The binder covered a patch of bacterial arsenate reductase (glutaredoxin) where an acidic, proline-rich loop lay beside alanine-rich helices, a glutamate and a phenylalanine.

Target sequence: MSEIRIYHNPRCSKSRQALSLLEERGVEPQIIRYLDDPPSAATIEELLDKLDIEPHDLLRSKEAAYKEAGLSPDSSRAAIVNAIASFPILLERPVVVRGERAVIGRPPERVLDLLGTQP

The starting design was a minibinder of 63 residues that met this surface with two helices.

Starting sequence: SEIEREFARYFRLFLRNVREIAERLRAQGKSEEFVEAQVRRQFENFMAFMRSALRARLRELLQ

A model of the two together, with the target as the first chain:
């Protein structure tokens, strides 16, 4: 029934909490373990469009990989997209998608925003 | 050169990333065939990253 996807890291508490909140509401999202099944650049572009955020906000800028991949606050959208696709540890998580909308579940309760306005 | 050092760093990061992915998948009991398929996908993503990074450096060199 649900068209909801979650880009999930089971070792991340925020990611686990977000999934639990969805399940408590009777949602069974498609779980994408993005570290094991990395999204393509095209998928990352789609996530940015649906999130409607600054591209840099999709990065885990405190990860060692951030500097190692040559990223900075000045990095272009394309550089960010390609870096996340190549080094999925850089993806902020969890990302939850429903149709044309997405949220980053930080705090985890943000994921409930995707549930509240069904016509 | 600095460009050479930069690209060597990217390659080392790629190798580390691939090693970590393979280790996690094997810990989950995935077959070696499955592991190879995922590594192949990571290689394709890395090649796109490298192409983009190299183009940027070549543009700087030609200015």
């Amino acid at each position: 029934m649900s068209e909801i996807r979650i880009y999930h890291n089971p070792r991340c508490s925020k990611s686990r909490q977000a999934l639990s909140l969805l399940e408590e509401r009777g949602v069974e999202p498609q779980i994408i373990r993005y570290l094991d099944d990395p999204p393509s650049a095209a998928t990352i572009e789609e996530l940015l469009d649906k999130l409607d955020i600054e591209p840099h906000d999709l990065l885990r800028s405190k990860e060692a990989a951030y500097k190692e991949a040559g990223l900075s606050p000045d990095s272009s959208r394309a550089a960010i997209v390609n870096a996340i696709a190549s080094f999925p540890i850089l993806l902020e998580r969890p990302v939850v998608v429903r149709g044309e909308r997405a949220v980053i579940g930080r705090p985890p309760e943000r994921v409930l925003d995707l549930l509240g306005t069904q016509p | 050169s600095e460009i050479e050092r930069e690209f060597a760093r990217y390659f080392r990061l790629f190798l580390r990333n691939v090693r970590e992915i393979a280790e996690r998948l094997r810990a989950q009991g995935k077959s070696e065939e499955f592991v190879e398929a995922q590594v192949r996908r990571q290689f394709e993503n890395f090649m796109a990253f490298m192409r983009s990074a190299l183009r940027a450096r070549l543009r700087e060199l030609l200015q």

All structures and binding outcomes here were computed predictions, and none was measured. At each step a script applied one or more mutations to the working design, the best one so far. Residues belong to the binder unless marked as the target's.

## Step 1: L13->M

L13, in helix 1, rested against target A65, E68, A69 and F87. Versus the starting design, the L13->M variant was predicted to be the stronger binder, and it became the working design. M13 touched the same residues, so the contacts did not explain the gain; the flexible methionine may have fitted this largely nonpolar patch more closely.

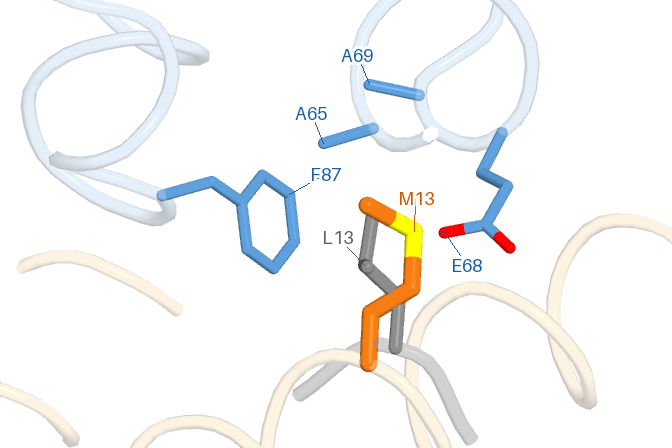
L13->M beside target A65, E68, A69 and F87, with the old side chain gray, the new one orange and target residues blue. Here and below, any dashes link polar atoms that lie close in one sampled model; a bond that most other predictions lack is treated as absent in the text.

## Step 2: Q38->K and R41->K

In helix 2, Q38 only grazed target D36, D37 and P38, while R41 formed a salt bridge with target D37 and a hydrogen bond to the target P38 backbone. The two mutations improved predicted binding and were kept. K41 preserved the arginine's interactions, K38 lay against target D37 in a new salt bridge, and I21 now met target P38. Extra positive charge at the acidic loop plausibly helped, though neither mutation was tried alone.

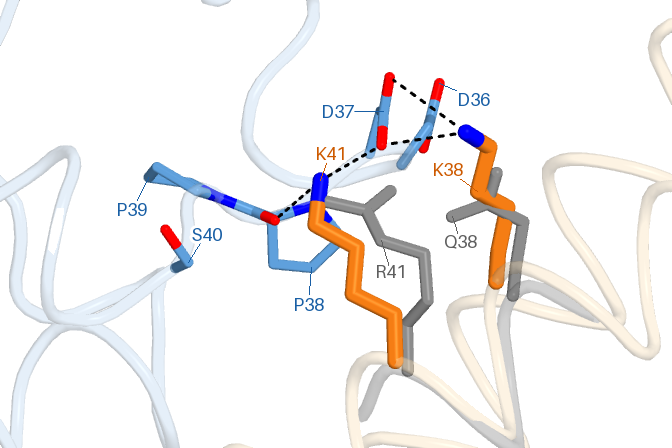
Q38->K and R41->K beside the target loop from D36 to S40.

## Step 3: N17->T and Q42->N

N17 in helix 1 and Q42 in helix 2 both hydrogen-bonded to the target S86 backbone, and Q42 also leaned on target P38. Once both mutations were in the sequence, computed affinity was higher, and they were carried forward. T17 traded its hydrogen bond for contact with target P88. N42 kept the glutamine's contacts and also bonded to the target A85 backbone, while the backbone of N45 gained a bond to target S86. The pair may have let the helices sit more snugly.

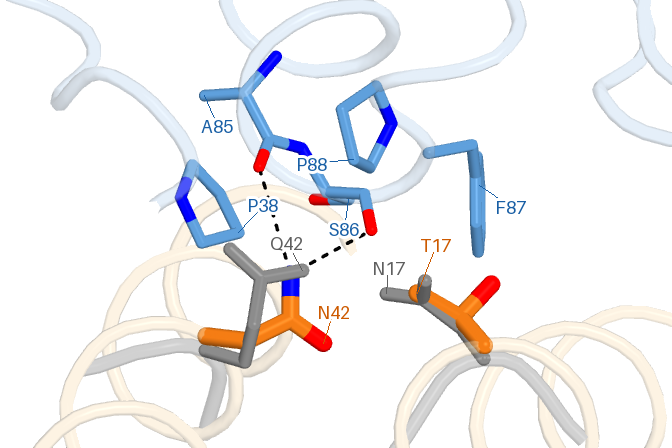
N17->T and Q42->N with target P38, A85, S86, F87 and P88.

## Step 4: R9->M and L25->V

In helix 1, R9 lay along target E68 and hydrogen-bonded to its backbone, and L25 rested on target D36. The predicted direction for binding was downward, so the pair was dropped. M9 and V25 touched the same partners, but the methionine side chain could not donate the hydrogen bond. Bonds from R24 and N42 to the backbones of target L35 and A85, respectively, also disappeared. These polar losses probably contributed.

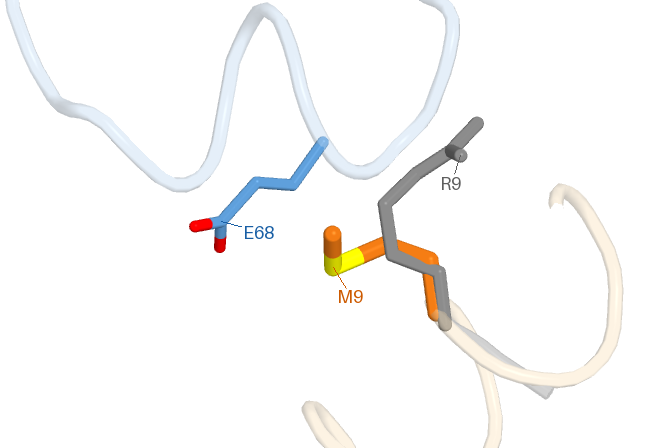
R9->M beside target E68.

## Step 5: L25->Y and N45->R

L25 touched target D36. N45, in helix 2, sat against target A85 and hydrogen-bonded to the backbones of target P39 and A85. Introducing these mutations gave a large decline in modelled binding, and neither was kept. Y25 added a bond to the target D36 backbone, and R45 bonded to those of target P38 and P39. However, K38 no longer lay against target D37, and K41 and N42 lost their contacts with target P38. The bulkier side chains may have displaced their neighbours from the loop.

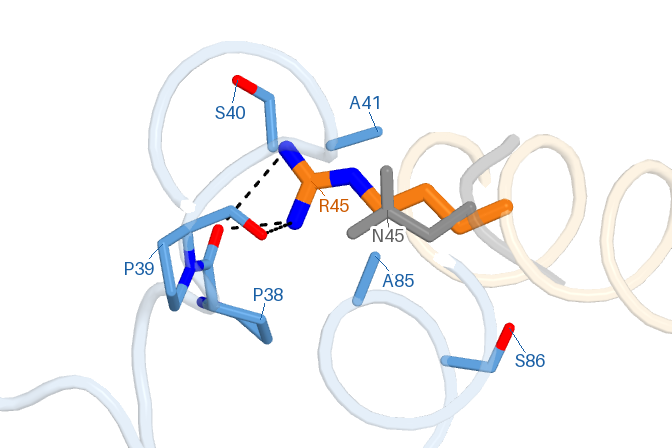
N45->R with target P38 to A41, A85 and S86.

## Step 6: N42->Q and F49->L

N42 touched target P38 and bonded to the backbones of target A85 and S86. Further along helix 2, F49 covered target A69, N82, A83, S86 and F87. Versus the working design, this variant was predicted to be about as good a binder, and it was not adopted. Q42 retained the asparagine's contacts. The smaller L49 lost target A69 and A83, but Y10 gained contact with target F87, perhaps compensating.

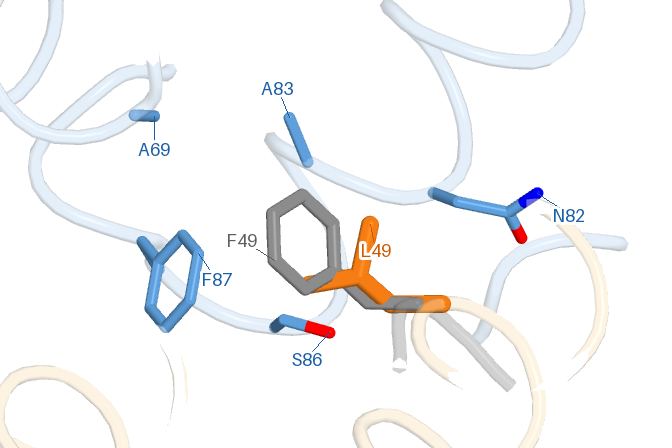
F49->L with target A69, N82, A83, S86 and F87.

## Step 7: S52->N

S52, in helix 2, only brushed target N82. S52->N had no appreciable effect on predicted binding, and serine stayed. N52 made the same glancing contact, probably too marginal for its amide to matter.

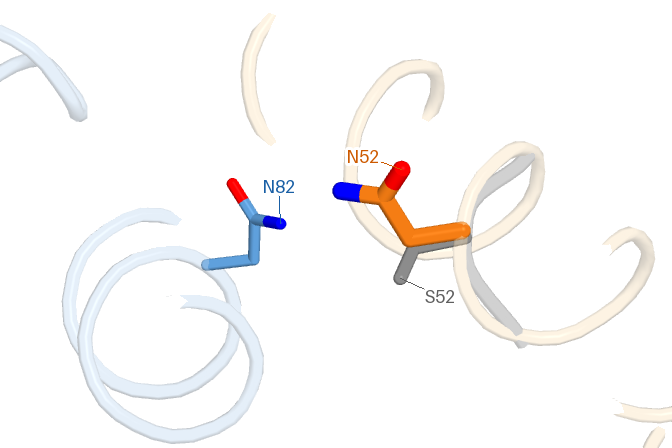
S52->N beside target N82.

## Step 8: N42->Q

N42, which contacted target P38, A85 and S86, was now mutated alone. With N42->Q in the sequence, expected affinity was essentially unchanged, and asparagine stayed. Both amides reached the same backbone partners despite their different lengths. This suggested that F49->L had also been roughly neutral in step 6, and that N17->T had mattered more than Q42->N in step 3.

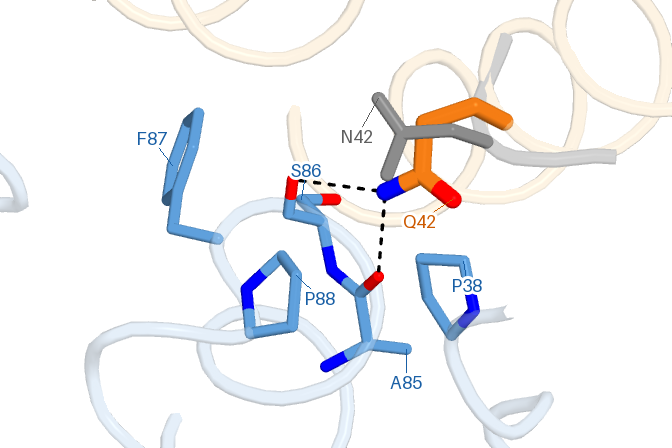
N42->Q with target P38 and A85 to P88.

## Step 9: A48->G and S52->N

A48 and S52, a turn apart in helix 2, each made only faint contact with target N82. The computed direction for binding was upward, and both mutations entered the working design. G48 still skimmed target N82, while N52 skimmed target A78, A79 and N82. Since S52->N alone had been neutral, the glycine seemed necessary, whether by itself or with N52. Removing a methyl group may have allowed a closer approach, but such light contacts did not explain the gain.

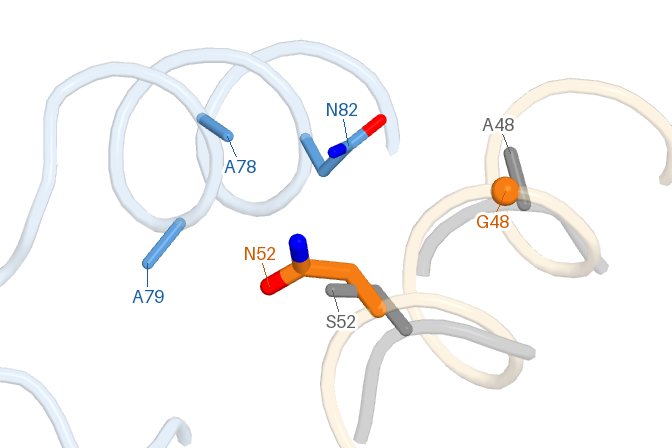
A48->G and S52->N with target A78, A79 and N82.

## Step 10: A56->E

A56, late in helix 2, had no lasting contact with the target. Introducing A56->E gave no real shift in predicted binding, so it was set aside. E56 just reached target S76 and formed no salt bridge, which probably left its charge with little to contribute.

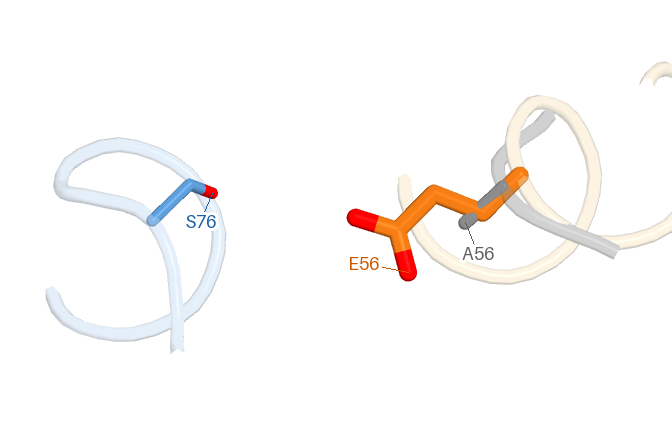
A56->E near target S76.

## Step 11: L25->R and K38->R

L25 rested on target D36, and K38 lay against target D37 in a salt bridge. Versus the working design, the double-arginine variant was predicted to be the weaker binder and was discarded. R25 added a hydrogen bond to the target D36 backbone. R38 kept the salt bridge but lost the close packing, and N42 came off target P38. Fit at this loop apparently mattered as well as charge.

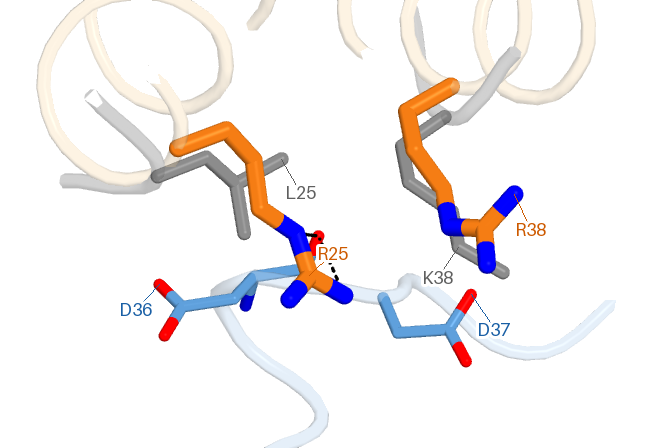
L25->R and K38->R with target D36 and D37.

## Step 12: Q28->D and A56->E

Q28, at the end of helix 1, hydrogen-bonded to target D36, while A56 had no steady partner. The pair left modelled binding about the same and was not kept. D28 gave up the bond and placed a negative charge near target D36, and E56 grazed target S76 and A79. Water at the rim of the interface may have softened the repulsion.

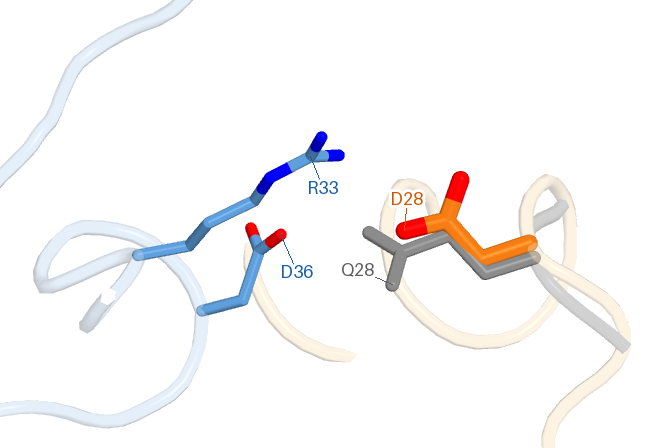
Q28->D with target R33 and D36.

## Step 13: Q28->D and E36->R

Q28 bonded to target D36, whereas the binder's E36, in helix 2, made no persistent target contact. Once these mutations were in place, predicted affinity was about unchanged, and the working design stood. D28 again sat near the like charge of target D36, and R36 found no partner. Together with step 12, this suggested that the Q28 hydrogen bond was dispensable, although Q28->D was never tried alone.

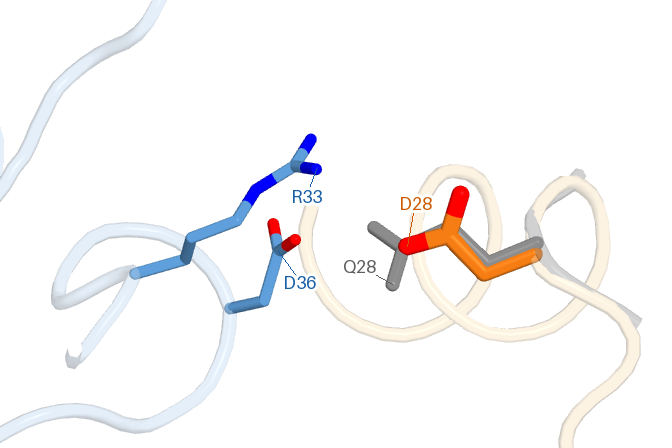
Q28->D beside target R33 and D36.

## Step 14: R16->N and N45->L

R16, in helix 1, formed a salt bridge with target E68, and the N45 side chain bonded to the backbones of target P39 and A85. The predicted direction for binding was steeply downward, and the pair was rejected. N16 lost steady contact with the target. L45 lay against target S40 and A85 but had no amide to bond with, and N42 lost contact with target P38. Either polar loss could have driven the decline.

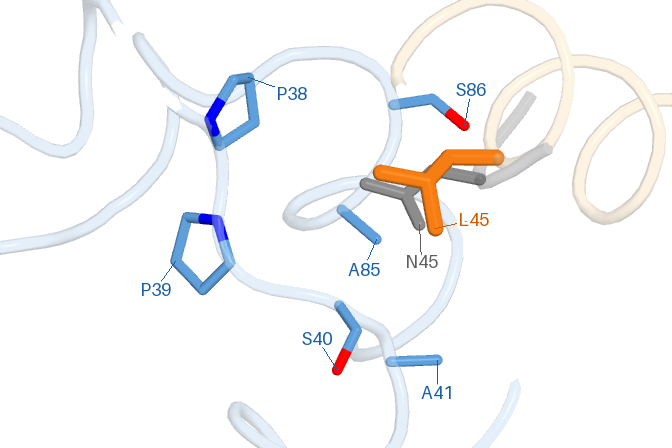
N45->L with target P38 to A41, A85 and S86.

## Step 15: L25->E and K41->A

L25 leaned on target D36, while K41 paired with target D37 and bonded to the target P38 backbone. Introducing both mutations brought a large decline in computed binding, and neither was retained. The new alanine no longer engaged the target, and E25 scarcely reached target D36 and D37. R24 lost its bond to target L35, and N42 lost its hold on target P38 and A85. Removing a positive charge while adding a negative one probably loosened the grip on the acidic loop.

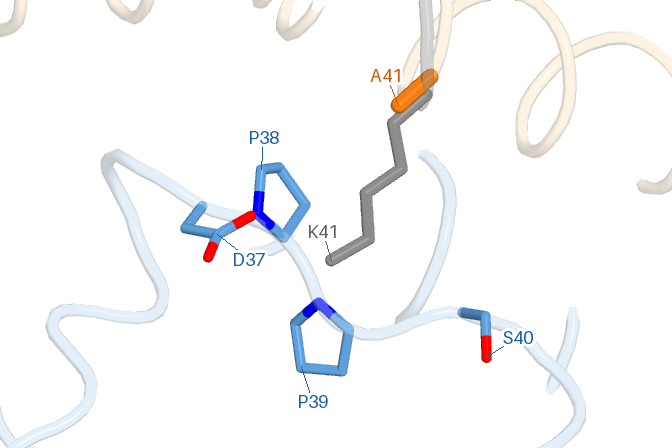
K41->A beside target D37, P38, P39 and S40.

## Step 16: E4->A

E4, early in helix 1, had no stable contact with the target. Versus the working design, the E4->A variant was expected to bind about equally well and was not adopted. A4 made no steady contact either, consistent with a position outside the interface.

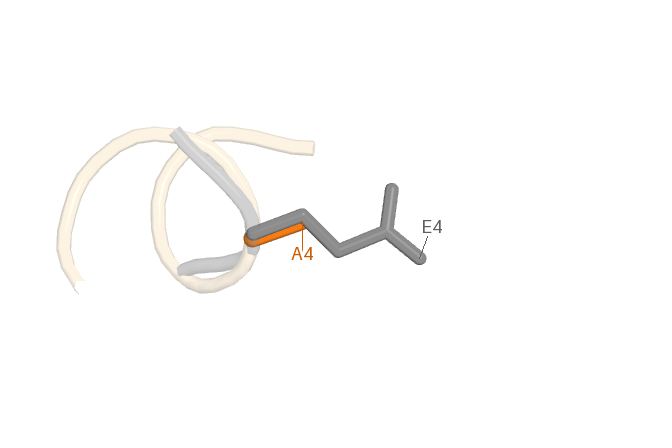
E4->A, with no target residue close enough to be drawn.

## The final design and what the predictions favored

The best design was the one from step 9, carrying L13->M, N17->T, Q38->K, R41->K, Q42->N, A48->G and S52->N. It was predicted to bind far better than the start, and its interface was modelled with confidence.

Final sequence: SEIEREFARYFRMFLRTVREIAERLRAQGKSEEFVEAKVRKNFENFMGFMRNALRARLRELLQ

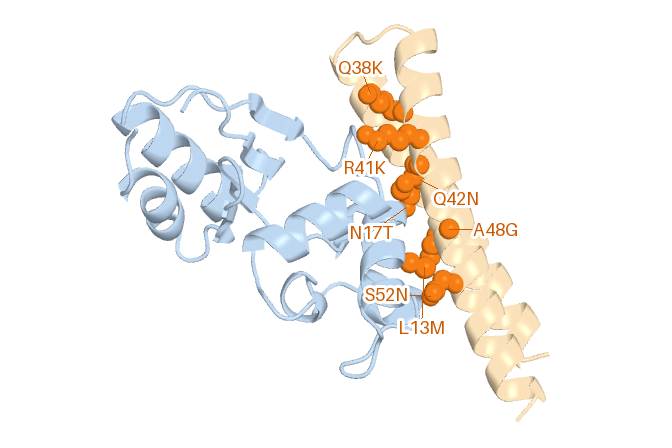
The final complex, with the target pale blue, the binder pale orange and side chains that differ from the start as orange spheres.

The predictions favored positive side chains facing the target's acids: K38 and K41 at target D37, R24 at target D36, and R9 and R16 at target E68. They also favored amides that could bond to the target backbone around A85. Asparagine or glutamine served at position 42, while asparagine looked preferable at 45, since both variants replacing it fared far worse.

The nonpolar patch around target A69 and F87 was covered by Y10, M13, F46 and F49, with methionine favored over leucine at 13 and leucine apparently tolerated at 49. Threonine at 17 seemed to suit target P88, and G48 with N52 was favored as a pair.

The predictions argued against bulkier residues crowding the target's acidic loop and against stripping away salt bridges or backbone hydrogen bonds there or at target E68. Every variant replacing L25 also lost ground, although all these declines came from paired mutations and could not be assigned to one residue. The substitutions tried at binder positions 4, 28, 36 and 56 made little difference to predicted binding.